The target is the SCA7 domain of human Ataxin-7-like protein 1: RRLSEREFDPNKHCGVLDPETKKPCTRSLTCKTHSLSHRRAVPGRKKQFDLLLAEHKAKSREKEVKDK

The starting antibody Fv, numbered sequentially along each chain: VH: QVQLQQSGPRLVRPSQTLSLTCAISGDSINKYFKAWSWIRQSPSRGLEWLGRTLYLSKWVNDYAVSVKSRITVNPDTSRNQFTLQLNSVTPEDTALYYCARATGYYAAFDIWGQGTLVTVSS VL: QSALTQPASVSGSPGQSITISCTGTSSDVGYFSFVSWYQQHPDKAPKVLLYETRKASSGVSSRFSGSKSGNTASLTISGLQAEDQADYHCSSLVTPNTVVFGGGTKLTVL

The two are predicted to dock like this:
Amino acid sequence: RRLSEREFDPNKHCGVLDPETKKPCTRSLTCKTHSLSHRRAVPGRKKQFDLLLAEHKAKSREKEVKDK
Amino acid sequence: QVQLQQSGPRLVRPSQTLSLTCAISGDSINKYFKAWSWIRQSPSRGLEWLGRTLYLSKWVNDYAVSVKSRITVNPDTSRNQFTLQLNSVTPEDTALYYCARATGYYAAFDIWGQGTLVTVSS
Amino acid sequence: QSALTQPASVSGSPGQSITISCTGTSSDVGYFSFVSWYQQHPDKAPKVLLYETRKASSGVSSRFSGSKSGNTASLTISGLQAEDQADYHCSSLVTPNTVVFGGGTKLTVL
């Protein structure tokens, strides 16, 4: 699915409003385009951003180990 | 020249539903960067945020804990407006009600309606 | 509902500086970084002065400045003028999904 057609998921995505596209950012929770403070303030997440980010990083490290 | 125009009854009896409408001109209700809120003000509680509706790929509603069992905020894209319904009102719901837009970073209310003083009384 | 604590009143003389505090009771420090300040004259709707703790809204005088330390945000008004006599409110996110206001501060210009 193309990035432009990706549905925003507040539990998997950055979510910060991109002023250029005027849509919520659909990059991952580790987005480098938007600040930590803005990512923390995105509404609709099921738990605090910092917890979601930690879970995301743990899954990414687990996948990296498996792929080696 | 974004303007919010409020309408609705000013007198509501206890146990009834308070309903207010906020019409938007100069902006669109379904833009991603906008949250559409209801805020009330009374001498005893000051400014009190009640709830909002905002579009994030789908409509999301958030409500203050104090009223979440009684409140509904509905967007209406065809009329470019949003509504407040507050059920089972008591005299403690007497207040000056505002609608407001939050733009930018989710908590800056930069455009306010004119205010509607709602009295809840027998 | 959780509230932000503001002093009930402050006063100052024309030309002086005053500071109004806004203290949160929550340990969610990251969300407190989205503090906004509003000025409200009698019988009028609030007008946003500052957002994101210190950013000035369009047309707002540089006499209004904001800061934050820990769970306390501050609005400083320098060069007080008679027209600054008003109520001042702060607001902040408590969670990404909820907003709270402070109790308000009445500023008297003597």

Every structure and binding outcome here is a prediction, and nothing has been measured.

In trial 1, the heavy-chain Y32L/L56V variant is predicted to bind about as well as the start, our working design. Leucine keeps the tyrosine's contact with target P24 but loses K22, and valine trades target F8 and P43 for P10. As the pose shifts, heavy-chain F33 picks up target F8, P24 and P43, which may compensate.

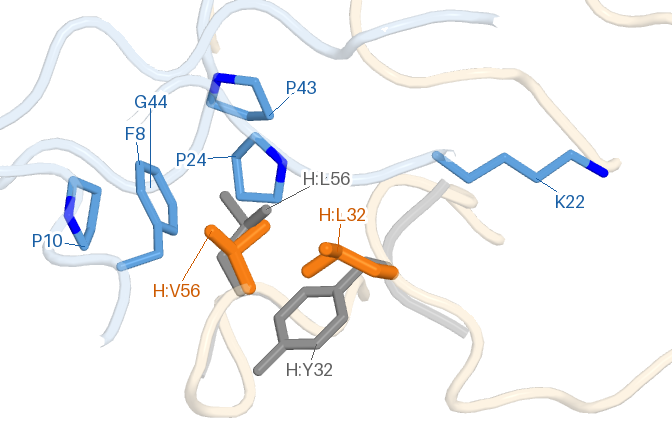
Heavy-chain Y32L/L56V, old side chains gray and new ones orange, with target F8, P10, K22, P24 and P43 in blue. In every panel, a dashed line is a polar contact in that particular model; some don't hold up in repeat predictions, and the text doesn't count them.

In trial 2, introducing heavy-chain Y106G keeps the predicted affinity about level. The tyrosine rests against target A41, whereas glycine makes no lasting contact. Light-chain F32 now meets that alanine, perhaps standing in for the ring.

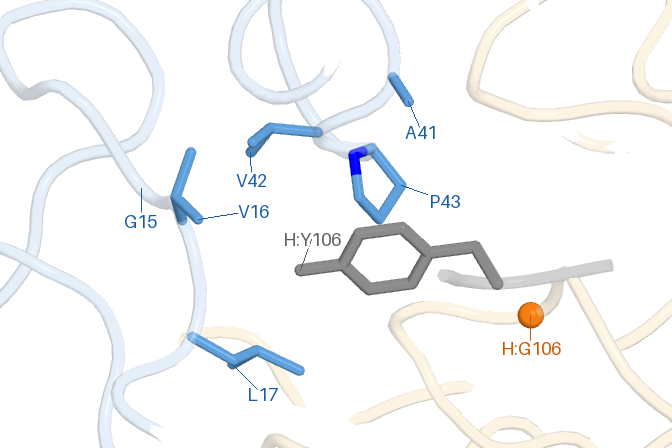
Heavy-chain Y106G, with target L17, A41 and P43.

Heavy-chain R52W, placed in the working design for trial 3, shifts computed binding unfavorably. Both side chains only graze target P43, but the pose moves, and heavy-chain Y106 and light-chain P96 come off target A41. The bulky indole may be disturbing how its neighbors sit.

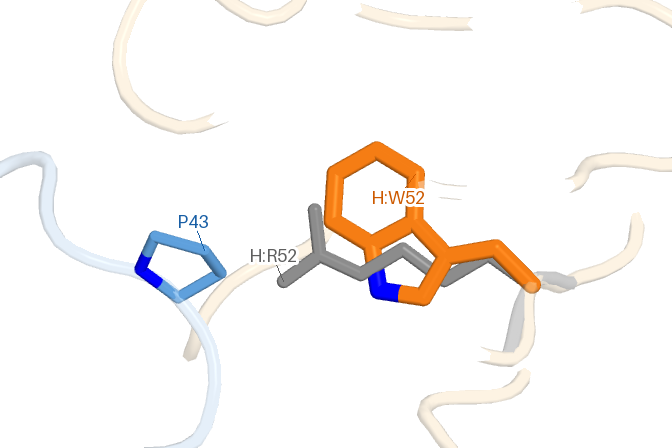
Heavy-chain R52W and target P43, with the old binder overlaid on the new pose.

The trial 4 variant, heavy-chain Y105Q with light-chain F34H, is modelled as an equivalent binder. Where the tyrosine has no stable contact, glutamine hydrogen-bonds to the backbone of target G15 and L17. Histidine keeps the phenylalanine's packing against target H38 and A41 and bonds to the S37 backbone. These new bonds may only repay the cost of taking polar groups out of water.

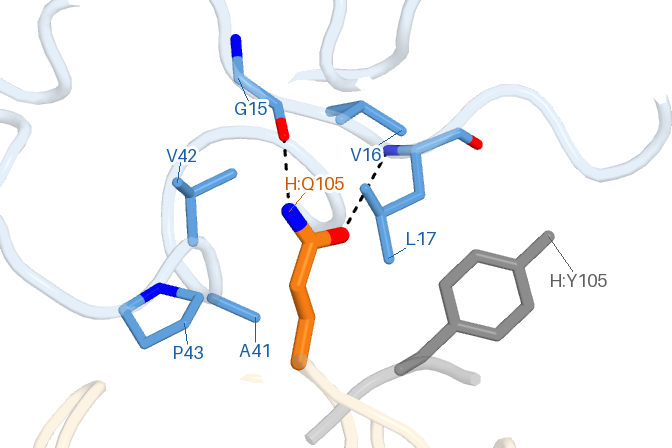
Heavy-chain Y105Q, with target G15, V16, L17, V42 and P43.

Introducing light-chain N97T in trial 5 lowers the predicted affinity. Asparagine hydrogen-bonds to the backbone of target G44, while threonine holds no contact, plausibly because its hydroxyl has less reach. Light-chain contacts with target S37 and R40 also go.

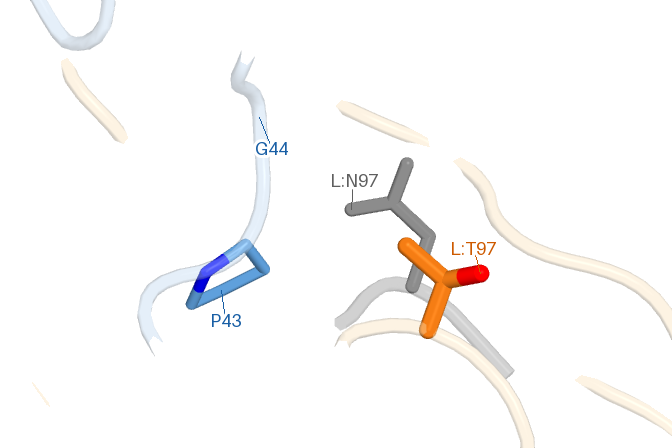
Light-chain N97T, with target P43 and G44.

In trial 6, heavy-chain F33Y with light-chain K55P shifts modelled binding unfavorably. Beforehand, the phenylalanine lies against target L17 and the lysine has no regular partner on the target. Afterward, the complex cannot be placed reliably, so contacts cannot tell us which mutation is responsible.

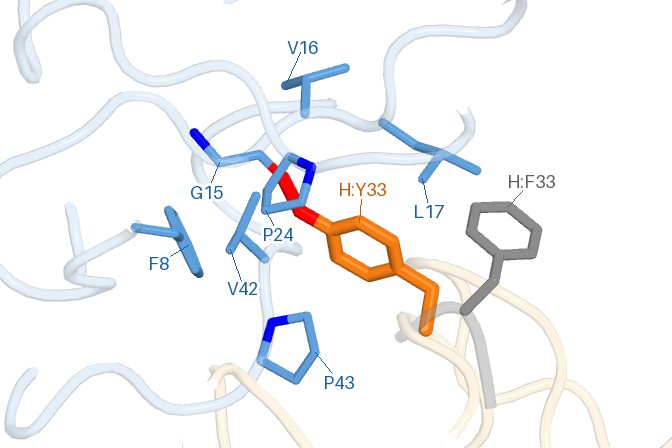
Heavy-chain F33Y, with target F8, L17, P24 and P43.

The heavy-chain F33M variant of trial 7 is expected to bind much like the working design. Flexible and still hydrophobic, methionine keeps target L17 and adds F8. The pose shifts, gaining contacts at target V16 and L17 and losing some at F8, R40 and A41, apparently an even trade.

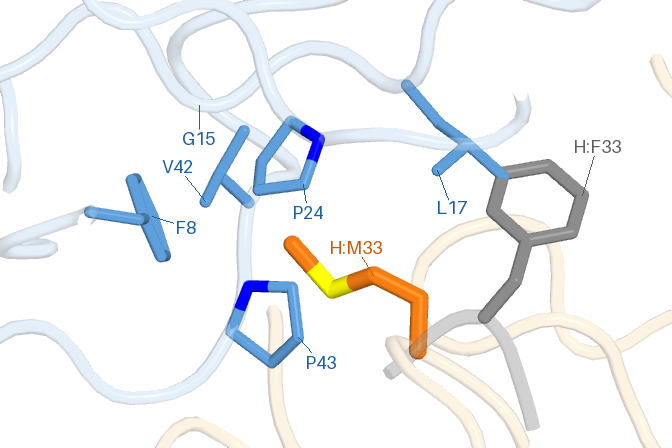
Heavy-chain F33M, with target F8, L17 and P43.

In trial 8, introducing light-chain G30E/Y31Q leaves the computed affinity about the same. Glutamine gives up the tyrosine's contact with target R40, but the glutamate next door takes it over. An acid suits an arginine's neighborhood, and the handover may explain the tie.

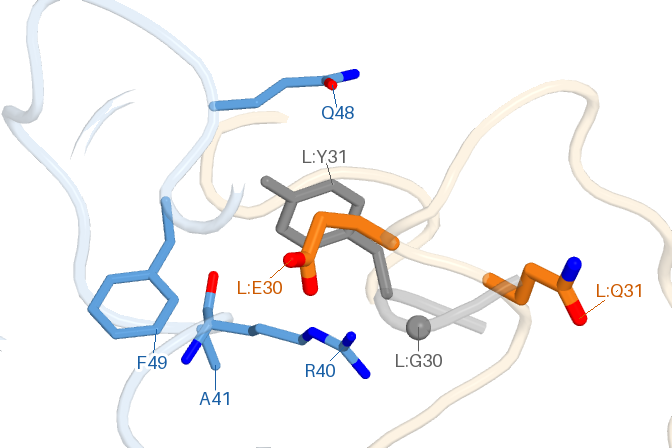
Light-chain G30E/Y31Q, with target R40, A41 and Q48.

In trial 9, heavy-chain F33M with light-chain S33I shifts predicted binding slightly for the better, and both enter the working design. Methionine keeps target L17 and adds P43, while isoleucine, like the serine before it, only brushes target S37. Since F33M alone is neutral, the gain probably needs S33I, by itself or in combination, though its contacts do not show why.

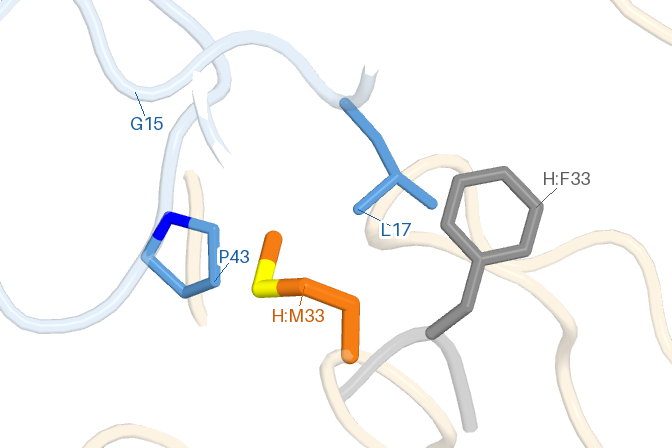
Heavy-chain F33M, with target G15, L17 and P43.

Set against this new working design, the trial 10 variant, heavy-chain Y106K with light-chain F34L, is a weaker predicted binder. Lysine loses the contact the tyrosine now makes with target H38. Leucine reaches only target A41, where phenylalanine also covers S37 and H38. Poorer coverage of this helix is a plausible cause, but we cannot separate the two mutations.

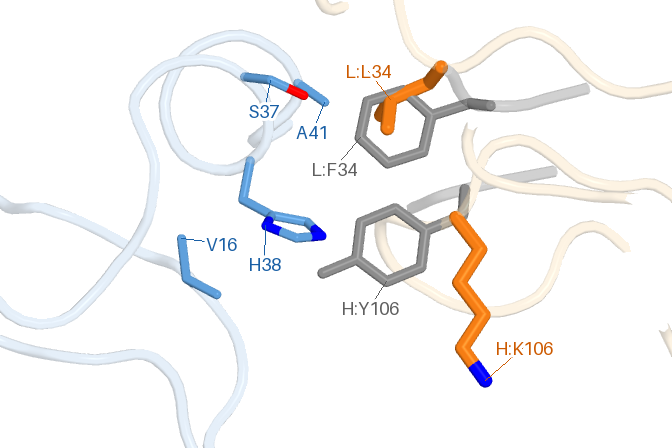
Light-chain F34L and heavy-chain Y106K, with target S37, H38 and A41.

Introducing heavy-chain Y32V/Y105T in trial 11 raises the predicted affinity, and we carry both forward. Valine keeps target P24 and lets go of F8. In the preceding design, heavy-chain Y105 bonds to the backbone of target G15 and L17 and packs broadly around them, whereas threonine just skims target A41 and P43. Light-chain N97 regains its bond to target G44, but the thinner contacts at the mutated sites do not explain the gain.

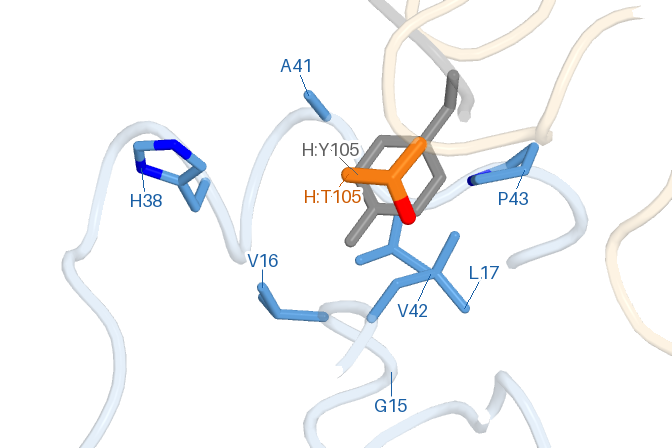
Heavy-chain Y105T, with target G15, L17, A41 and P43.

Heavy-chain T105Y, placed in the working design for trial 12, leaves computed binding about where it is. The restored ring goes beyond threonine's light touch to press against target L17, V42 and P43, while the bond from light-chain N97 to target G44 disappears. This reversal suggests that heavy-chain Y32V supplies most of the previous gain. Threonine stays.

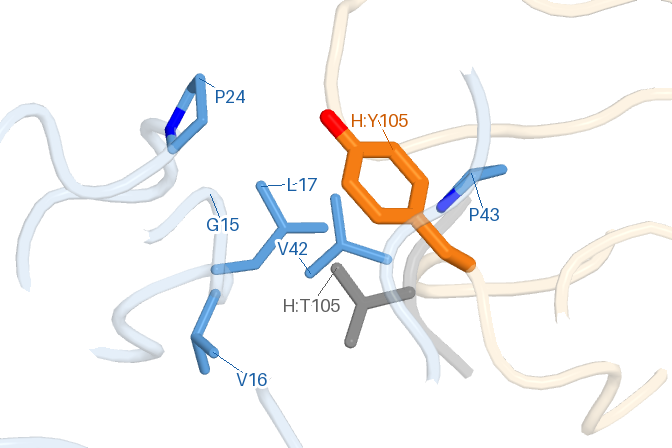
Heavy-chain T105Y, with target L17, V42 and P43.

The heavy-chain Y106G variant of trial 13 is predicted to be a far weaker binder. Neither residue holds a target contact in this comparison, so direct packing does not explain the drop, although light-chain P96 comes off target A41. Recall that the same mutation is neutral in the starting design. Perhaps glycine loosens the loop too much once its neighbor is threonine.

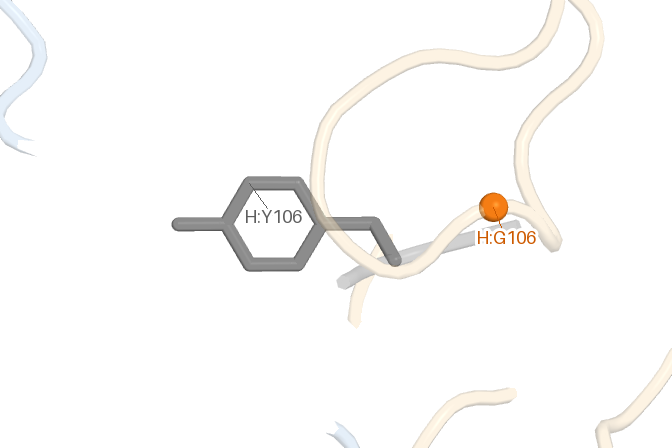
Heavy-chain Y106G, with the old binder overlaid on the new pose and no target residue near enough to show.

In trial 14, introducing heavy-chain A108L slightly raises the modelled affinity, and it joins the working design. Neither alanine nor leucine engages the target, and contacts elsewhere are unchanged. The larger side chain might brace CDR-H3, but that is conjecture.

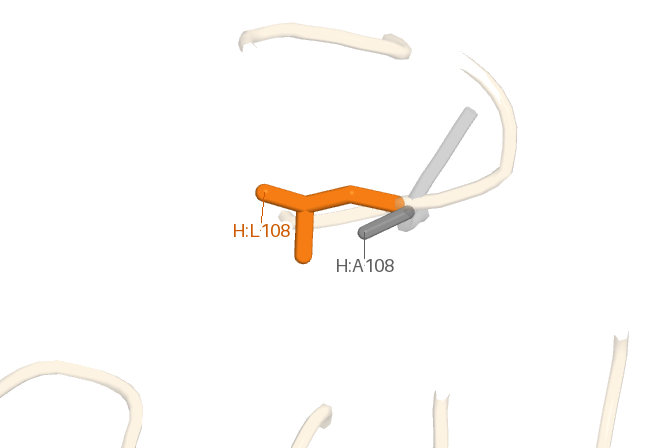
Heavy-chain A108L, with no target residue close enough to appear.

In trial 15, light-chain Y31M leaves predicted binding essentially unmoved. Methionine keeps the tyrosine's contact with target A41 and adds R40, so an aromatic ring seems dispensable here. The working design keeps its tyrosine.

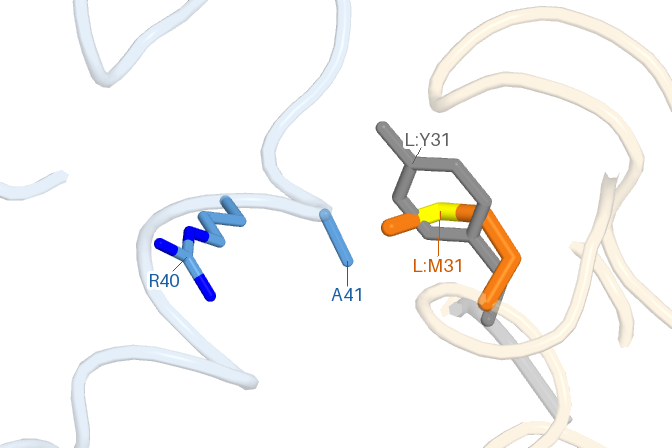
Light-chain Y31M, with target R40 and A41.

The trial 16 variant, heavy-chain Y106S with light-chain N97D, is computed to be an equivalent binder and is not adopted. Serine hardly reaches target P43, which the tyrosine now lies against. Aspartate, similar in shape to asparagine, preserves the backbone bond to target G44 and adds contact with P43, possibly offsetting that loss.

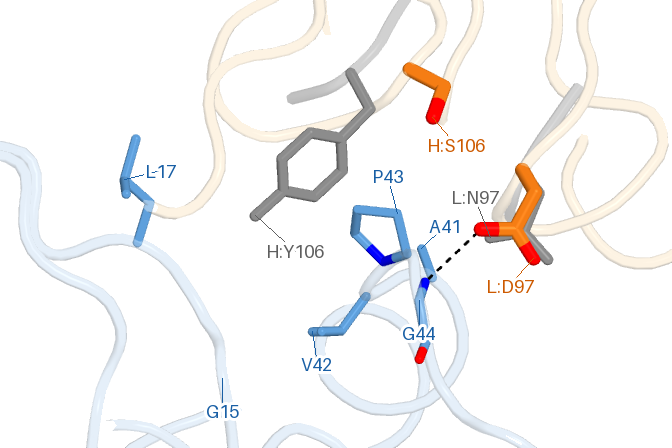
Light-chain N97D and heavy-chain Y106S, with target A41, P43 and G44.

The best design overall is therefore the one from trial 14, carrying heavy-chain Y32V/F33M/Y105T/A108L and light-chain S33I. It is predicted to bind far better than the start, with moderate confidence in the modelled interface.

Its sequence: VH: QVQLQQSGPRLVRPSQTLSLTCAISGDSINKVMKAWSWIRQSPSRGLEWLGRTLYLSKWVNDYAVSVKSRITVNPDTSRNQFTLQLNSVTPEDTALYYCARATGTYALFDIWGQGTLVTVSS VL: QSALTQPASVSGSPGQSITISCTGTSSDVGYFIFVSWYQQHPDKAPKVLLYETRKASSGVSSRFSGSKSGNTASLTISGLQAEDQADYHCSSLVTPNTVVFGGGTKLTVL

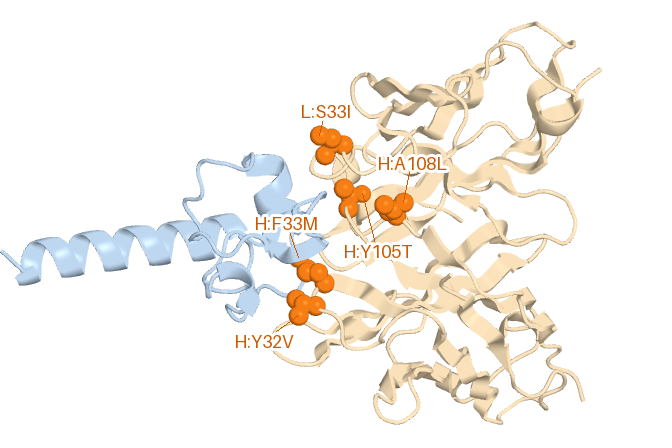
The final complex, target pale blue and binder pale orange, with side chains that differ from the start as orange spheres.

So what does this target want? The predictions favor mostly hydrophobic packing over two areas. On target L17, P24 and P43, they favor a compact valine at heavy-chain 32 and accommodate a flexible methionine at 33, with heavy-chain L54 and Y106 also meeting target P43. On the helix, they favor a ring at light-chain 34 spanning target S37, H38 and A41, supported by light-chain Y31 and P96 against that alanine and a hydrogen bond from light-chain E52 to that histidine. At light-chain 97, they favor asparagine, or possibly aspartate, within reach of the target G44 backbone. Larger hydrophobic residues at light-chain 33 and heavy-chain 108 accompany small predicted gains with little or no target contact.

The predictions argue against tryptophan at heavy-chain 52, threonine at light-chain 97 and, in the improved design, glycine at heavy-chain 106. They also disfavor two pairs: heavy-chain F33Y with light-chain K55P, and heavy-chain Y106K with light-chain F34L. Extra contacts alone do not ensure stronger predicted binding, and a mutation tolerated in one design needs checking again in the next.